# Nanobody replacements at a loop-rich site on aspartate 1-decarboxylase

A lysine on a loop of aspartate 1-decarboxylase marks this site, lying among acidic and hydrophobic side chains of the starting nanobody. All structures here are computer models, and all effects on binding are predicted from them rather than measured.

Target sequence: MQRIMLRAKLHRVTVTQADLNYEGSCGIDQDLLDAADMKEFEKIELYNVNNGERFSTYIIKGERGSGEISLNGAAARRAHLGDQLIICTYAPMSDEEIAAYKPKVILVNEKNGIKEIKKF

Starting nanobody: QVQLQESGGGLVQPGGSLRLSCAASGFTLSKYWMSWVRQAPGEGREWVSDIHGPGSLTYYADSVKGRFTIARDNVKNTLYLLMDSLKSDDTAVYYCAREYVRYSDENVYEYWGQGTQVTVSS

Backbone model:
Amino acid sequence: MQRIMLRAKLHRVTVTQADLNYEGSCGIDQDLLDAADMKEFEKIELYNVNNGERFSTYIIKGERGSGEISLNGAAARRAHLGDQLIICTYAPMSDEEIAAYKPKVILVNEKNGIKEIKKF
Amino acid sequence: QVQLQESGGGLVQPGGSLRLSCAASGFTLSKYWMSWVRQAPGEGREWVSDIHGPGSLTYYADSVKGRFTIARDNVKNTLYLLMDSLKSDDTAVYYCAREYVRYSDENVYEYWGQGTQVTVSS
């Protein structure tokens, strides 16, 4: 039996761009992707701290070192520039994987620079 | 190749105004945090202001707040520093720099311009 487990979380990242005129996706700085072991085109769940919206999209690689968190297309309707998001990815895991695994949480500053990489 | 080129410096009297420009090439300016940093004679570099990629988040050092305005023109791929109410203490070489946002505690600058001299003297 596999359970769907939180695998990684970007905690309270700041939206740096919201553009309705671009194709829907979420651009994320590659340093954040590397820290959270997230991949381009991976499905993510996004929770907007400022307005309570919850939505999903996929990752596009953002410019490394830019602090980019961009929302494009329909996702841009769910957030404004400067809003804070919690971005989560989930994975199916067996009981053996769960026993050896801890979710990874990335804490950031207001520019989306890494403050702490927390493992439980 | 990433290049940053400042211009617009010069000699100005106290209370005067200048607009500095930083022409960026080799990257999309609107994707990065950009900074103005200055260095007075015989001193270390001092952060002045930064602006995030889309342009609506701006921050200023206390010493320039209310007098300086950071701005950008995405069509021209150019960063600006509008400097009003200049004081002799603003005399410095002003650099444009692209931030590298990796860790939270200090500004890290990946690319720098060559600088433009601003001199405020009566």
């Amino acid at each position: 039996m596999q359970r769907i487990m939180l695998r990684a979380k970007l905690h309270r990242v700041t939206v740096t761009q919201a553009d309705l005129n671009y194709e829907g996706s979420c651009g994320i700085d590659q340093d954040l992707l590397d820290a959270a072991d997230m991949k381009e085109f991976e499905k993510i769940e996004l929770y907007n701290v400022n307005n309570g919206e919850r939505f999903s999209t996929y990752i596009i690689k953002g410019e490394r070192g830019s602090g980019e968190i961009s929302l494009n297309g329909a996702a841009a309707r769910r957030a404004h520039l400067g809003d804070q998001l919690i971005i989560c990815t989930y994975a199916p895991m067996s009981d053996e994987e769960i026993a050896a695994y801890k979710p990874k949480v990335i804490l950031v500053n207001e520019k989306n620079g890494i403050k702490e990489i927390k493992k439980f | 190749q990433v290049q940053l080129q400042e211009s617009g410096g010069g000699l100005v009297q106290p209370g005067g105004s200048l607009r500095l420009s930083c022409a960026a090439s080799g990257f999309t300016l609107s994707k990065y945090w950009m900074s103005w940093v200055r260095q007075a004679p015989g001193e270390g570099r001092e952060w002045v202001s930064d602006i995030h990629g889309p342009g609506s988040l701006t921050y200023y050092a206390d010493s320039v707040k209310g007098r300086f305005t950071i701005a950008r023109d995405n069509v021209k791929n150019t960063l600006y520093l509008l400097m009003d109410s200049l004081k002799s203490d603003d005399t410095a070489v002003y650099y444009c720099a692209r931030e590298y946002v990796r860790y939270s505690d200090e500004n890290v600058y990946e690319y720098w311009g060559q600088g433009t001299q601003v001199t405020v003297s009566s």

Numbering runs sequentially along each chain, not by an antibody scheme. The lysine, target Lys111, forms salt bridges with binder Asp50 and Glu99 and touches binder Trp33 and Val101. The nanobody's CDR3 loop also makes backbone hydrogen bonds to target Gly65 and Ile114.

## Asparagine in place of Tyr32, lysine in place of Tyr100

Tyr32 in CDR1 hydrogen-bonds to target Glu63 and rests against it and Ser66. Tyr100 in CDR3 hydrogen-bonds to target Asp31 and lies against Arg64 and Gly65. The variant ranks far worse than the start and cannot be placed reliably. Losing aromatic surface may be responsible, though neither replacement is isolated.

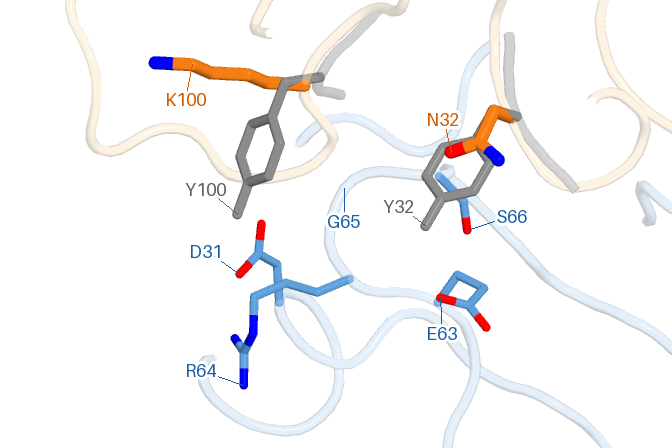
Asn32 and Lys100 (orange) replace tyrosines (gray), overlaid on the earlier pose near target Asp31, Glu63 and Arg64 (blue). Each close-up shows one of several predicted models, with close polar atoms joined by dashes; the text counts only contacts that most of the models share.

## Aspartate in place of Tyr100, serine in place of Val101

Tyr100 bonds to target Asp31, while its neighbor Val101 pairs its backbone with target Gly65 and touches Ser66, Gly67 and Lys111. Predicted affinity is much lower, with no dependable binding geometry. Aspartate may repel target Asp31, and serine gives up nonpolar surface, so either could contribute.

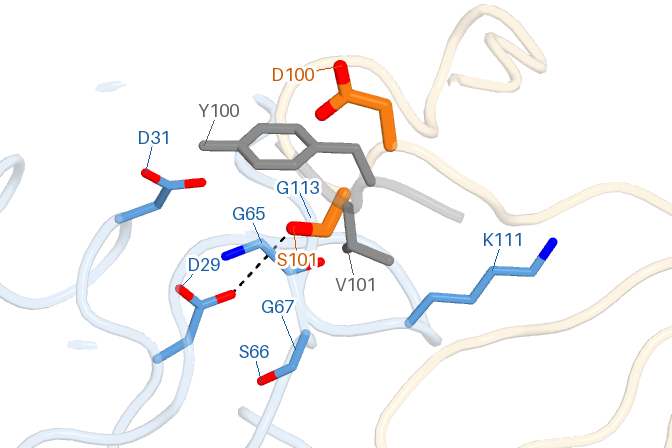
Asp100 and Ser101 replace tyrosine and valine near target Asp31, Gly65 and Lys111.

## Glycine in place of Val101

This replacement removes only the side chain that touches target Ser66, Gly67 and Lys111. The calculation strongly disfavors it and leaves the pose uncertain. Glycine can still make backbone bonds, so valine probably supplies useful packing or loop stiffness.

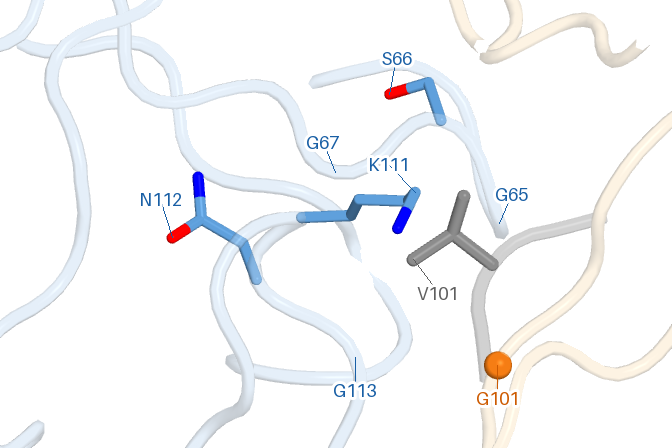
Gly101 replaces valine near target Gly65, Ser66, Gly67 and Lys111.

## Aspartate in place of Ser104

Ser104 in CDR3 sits against target Asn109 and Lys115 and shares a backbone hydrogen bond with Ile114. Aspartate is expected to hurt greatly, and no clear pose emerges. Although the nearby lysine could complement an acid, a carboxylate may fit poorly so close to the target strand.

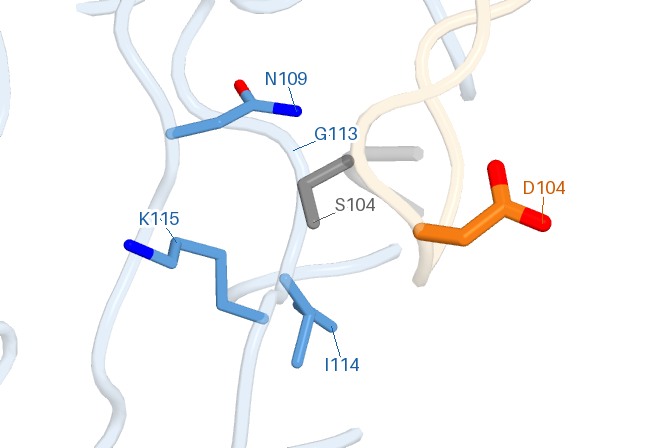
Asp104 replaces serine near target Asn109, Ile114 and Lys115.

## Proline in place of Arg102

The backbone of Arg102, in CDR3, hydrogen-bonds to that of target Ile114. Proline is predicted to impair binding severely, and its contacts are unresolved. It lacks an amide hydrogen and restricts the backbone, which could disrupt this pairing. It also removes a positive charge.

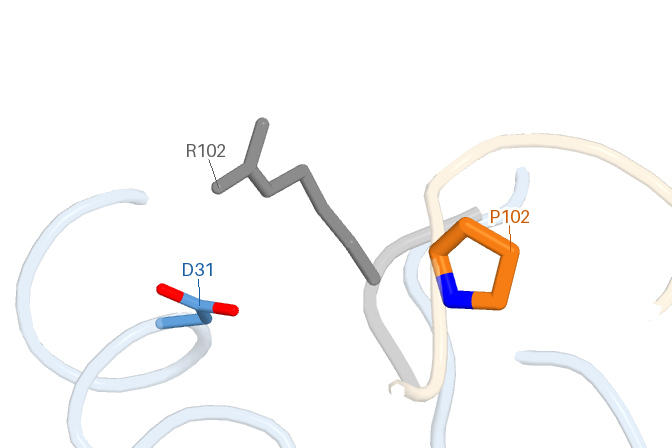
Pro102 replaces arginine near target Asp31.

## Phenylalanine in place of Arg102

Here an aromatic residue takes the position whose backbone pairs with target Ile114. The variant ranks far worse, without a trustworthy pose. Because phenylalanine has an ordinary backbone, the arginine side chain itself seems to matter, perhaps through its charge near target Asp31.

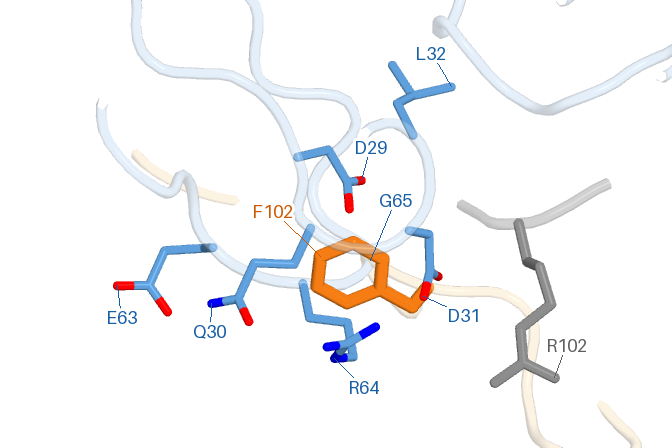
Phe102 replaces arginine, overlaid on the earlier pose near target Asp29, Asp31 and Arg64.

## Valine in place of Tyr103

Tyr103 in CDR3 leans on target Ile114. With valine, predicted affinity is lower and the nanobody's placement is doubtful. A short, branched side chain may cover the isoleucine less well than a flat ring.

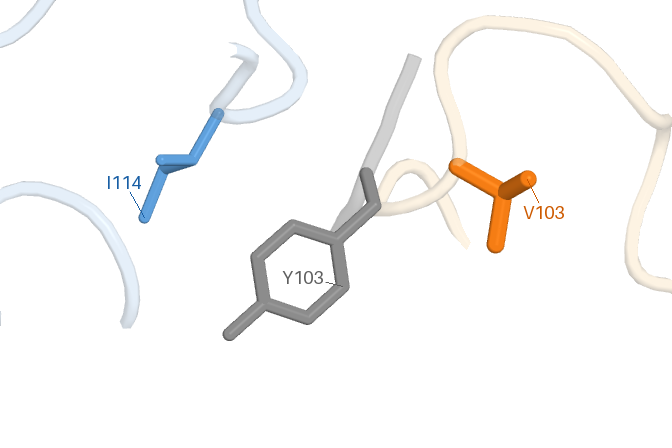
Val103 replaces tyrosine near target Ile114.

## Phenylalanine in place of Trp33

Trp33 in CDR1 lies against target Lys111. Phenylalanine is predicted to improve binding, and this variant succeeds the start as the best design so far. The smaller ring keeps the lysine contact, while binder Tyr100 loses its contact with target Arg64. An easier fit beside the lysine is plausible, but the contacts do not explain the gain.

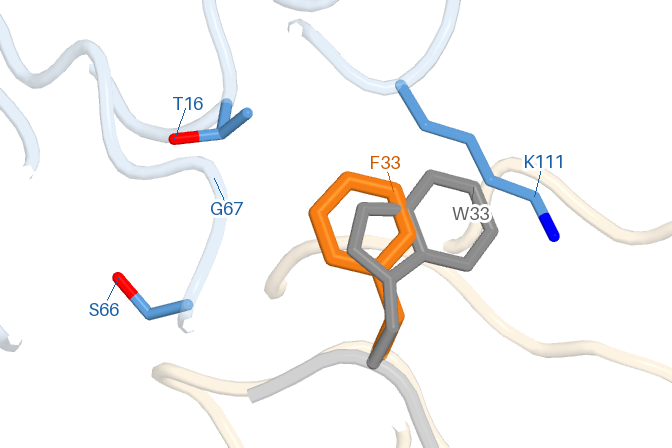
Phe33 replaces tryptophan near target Thr16, Ser66 and Lys111.

## Valine in place of Leu57, alanine in place of Arg102

Leu57 in CDR2 grazes target Gly82. Arg102 now rests against target Asp31 as well as pairing with Ile114. Together the replacements are strongly disfavored, and no reliable pose is found. Losing arginine is the likelier cause given the earlier variants, but valine's share is unknown.

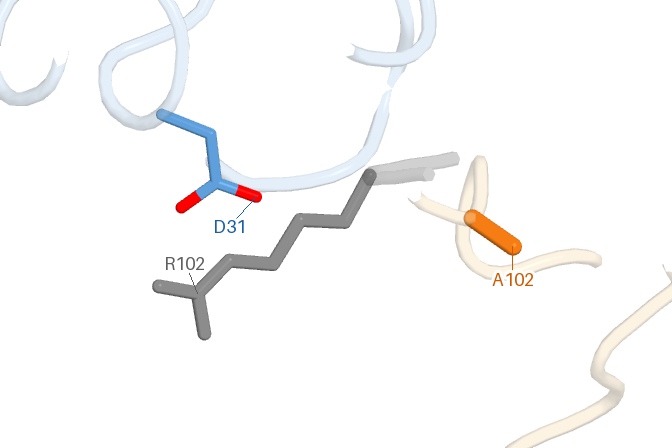
Ala102 replaces arginine near target Asp31.

## Tryptophan in place of Tyr103

Tyr103 still contacts target Ile114. The tryptophan variant ranks worse than the best design so far. Its ring also reaches target Ile117, but binder Arg102 leaves target Asp31, and binder Ser104 loses its contact with target Lys115 and its side-chain bond to the Ile114 backbone. The extra bulk apparently displaces its neighbors.

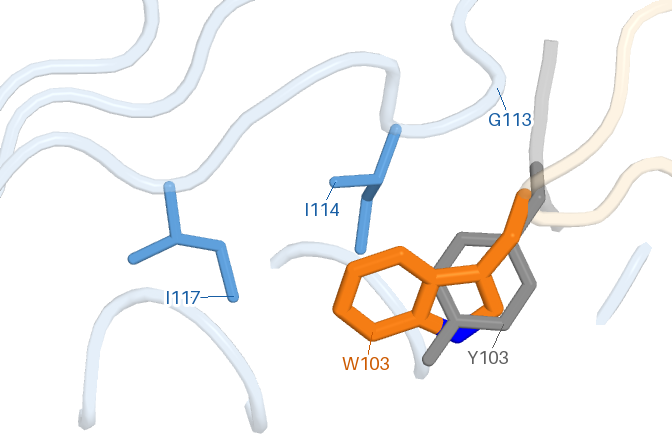
Trp103 replaces tyrosine near target Ile114 and Ile117.

## Phenylalanine in place of Tyr100, tyrosine in place of Arg102

Both original residues meet target Asp31, Tyr100 through a hydrogen bond, and Arg102 also pairs with target Ile114. Predicted affinity falls sharply, and the geometry is uncertain. Removing a hydroxyl and a positive charge together probably leaves the aspartate without suitable partners.

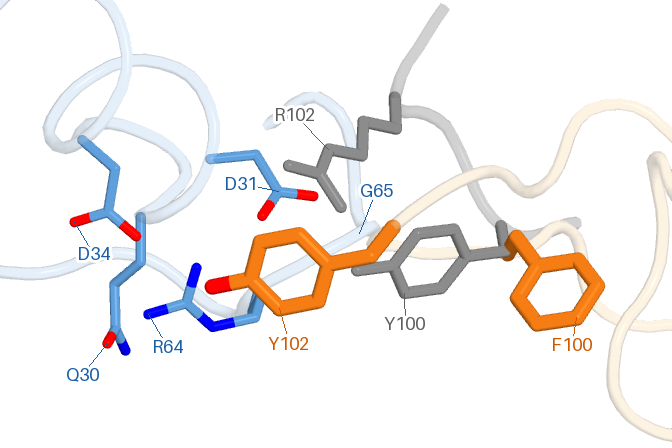
Phe100 and Tyr102 replace tyrosine and arginine, overlaid on the earlier pose near target Asp31, Arg64 and Gly65.

## Arginine in place of Ser104

Ser104 touches target Asn109 and Lys115, and now bonds to the Ile114 backbone through both its hydroxyl and its main chain. Arginine is expected to hurt badly. It only brushes Ile114, and although binder Val101 gains contact with target Gly65, binder Asp105 ends up near the like-charged target Glu110. Taken with the aspartate variant, this suggests too little room for larger residues of either charge.

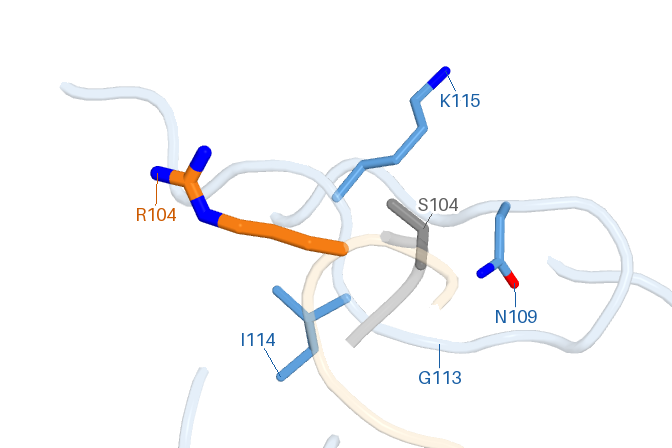
Arg104 replaces serine near target Asn109, Ile114 and Lys115.

## Leucine in place of Val101, isoleucine in place of Arg102

Val101 bonds to target Gly65 and touches Gly67 and Lys111, while Arg102 links target Asp31 and Ile114. This combination ranks far worse and yields no convincing pose. Leucine could crowd the target loop, and isoleucine offers Asp31 no charge, but the effects cannot be separated.

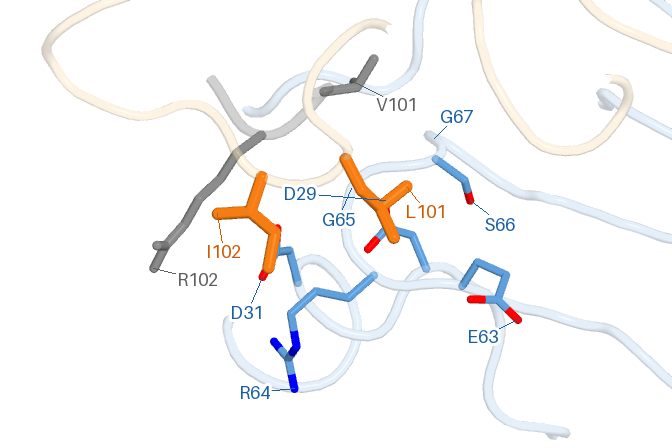
Leu101 and Ile102 replace valine and arginine, overlaid on the earlier pose near target Asp31, Gly65 and Gly67.

## Leucine in place of Glu99, lysine in place of Arg102

Glu99 in CDR3 forms a salt bridge with target Lys111, and Arg102 contacts target Asp31 and Ile114. The calculation favors the pair, and both are carried forward. Lys102 preserves arginine's contacts and charge, while Leu99 lies against target Lys111. With binder Asp50 available to that lysine, nonpolar contact may serve as well as another acid, though neither replacement can be credited alone.

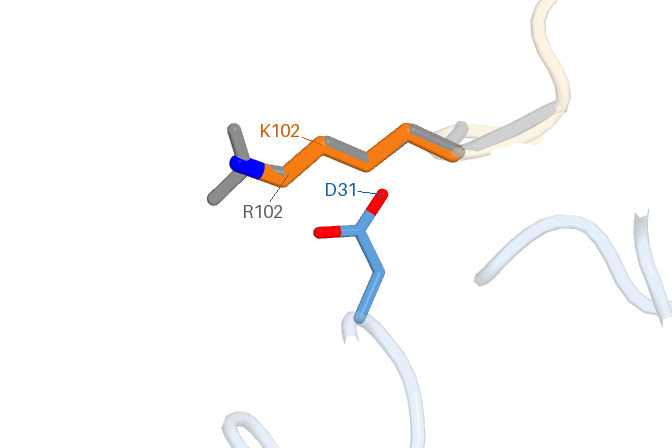
Lys102 replaces arginine near target Asp31.

## Asparagine in place of Tyr59, glutamine in place of Lys102

Tyr59 in CDR2 rests on target Glu110, and Lys102 engages target Asp31 and Ile114. These replacements are predicted to impair binding. Asn59 has no consistent partner, and Gln102 only skims target Gly113 and Ile114. Binder Ser104 loses its bonds to Ile114, although binder Val101 regains contact with target Lys111. Losing the charge may loosen CDR3, and the missing ring could also contribute.

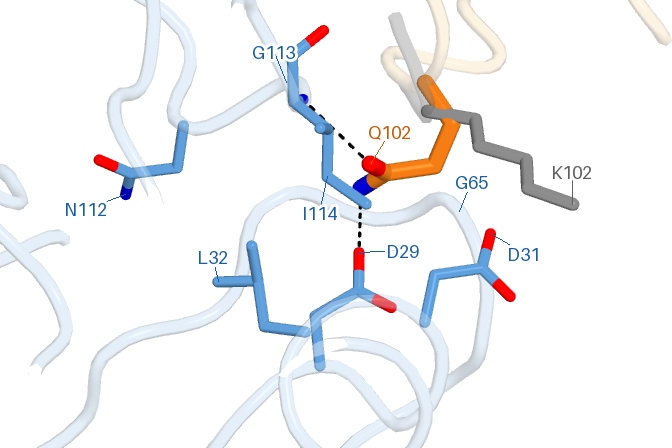
Gln102 replaces lysine near target Asp31, Gly113 and Ile114.

## Methionine in place of His52

His52 in CDR2 touches target Thr16 and hydrogen-bonds to the Ser66 backbone. Predicted affinity is higher with methionine, which joins the best design so far. It keeps the Thr16 contact without the hydrogen bond. A flexible, nonpolar chain may suit the threonine's methyl group and cost less to bury.

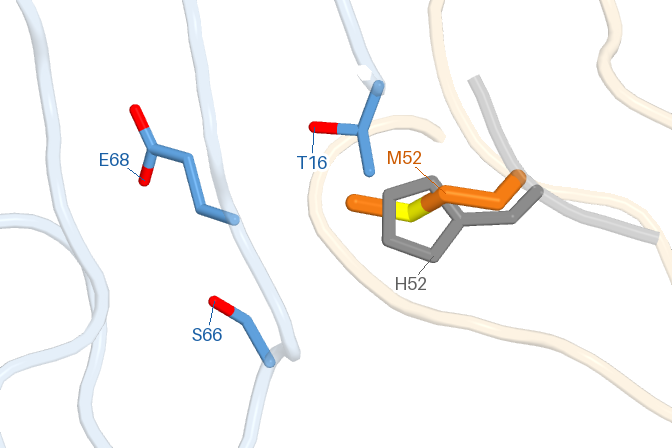
Met52 replaces histidine near target Thr16, Ser66 and Glu68.

## Histidine in place of Leu57

Leu57 now sits against target Leu81. Histidine ranks worse and is not kept. It contacts target Gly82 instead, and binder Tyr59 loses target Glu110. Binder Met52, Pro54 and Leu99 pick up contacts with target Thr14, Leu81 and Lys111, respectively, which apparently do not make up for the lost packing.

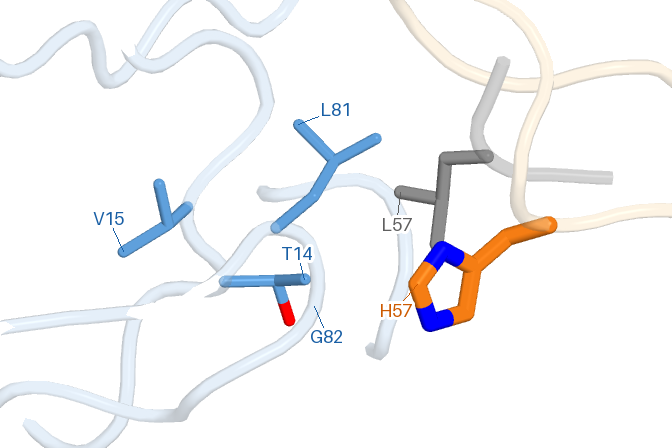
His57 replaces leucine near target Thr14, Leu81 and Gly82.

## The design with Phe33, Met52, Leu99 and Lys102

The best design overall has phenylalanine in place of Trp33, methionine in place of His52, leucine in place of Glu99 and lysine in place of Arg102. It ranks far better than the start, and its interface is predicted with moderate confidence.

Final nanobody: QVQLQESGGGLVQPGGSLRLSCAASGFTLSKYFMSWVRQAPGEGREWVSDIMGPGSLTYYADSVKGRFTIARDNVKNTLYLLMDSLKSDDTAVYYCARLYVKYSDENVYEYWGQGTQVTVSS

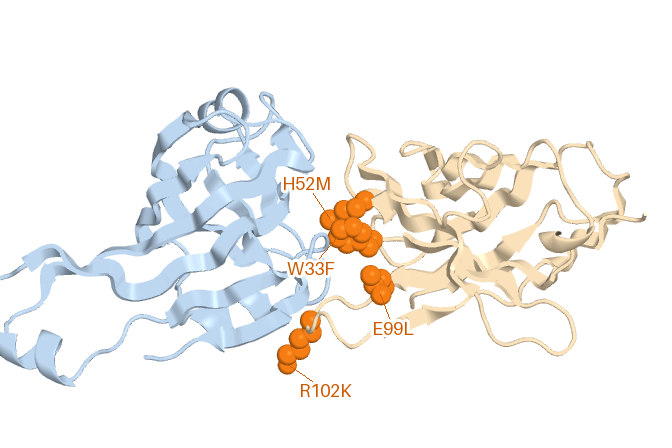
The final complex shows the target in pale blue, the binder in pale orange and the replaced side chains as orange spheres.

## What the predictions favor at this site

Binder positions 100 to 104 appear to carry the interface, with backbone bonds to target Gly65 and Ile114. The predictions favor valine at 101 against the target loop, a long positive side chain at 102 beside target Asp31, tyrosine over valine or tryptophan at 103, and a small serine at 104. Binder Tyr100 and Tyr32 hydrogen-bond to target acids and seem worth keeping, although neither is varied alone.

Around target Lys111 and Thr16, the calculation prefers moderately sized nonpolar residues, Phe33 and Met52, with the binder's Asp50 salt bridge still in place. Leu99 is supported only together with Lys102, and its lysine contact is not steady in the final model. At 57, leucine against target Leu81 is preferred to histidine.

The predictions argue against removing the charge at 102, stripping the side chain from 101, placing larger charged residues at 104, or adding bulk that gains a contact while disturbing CDR3's pairing with the target strand.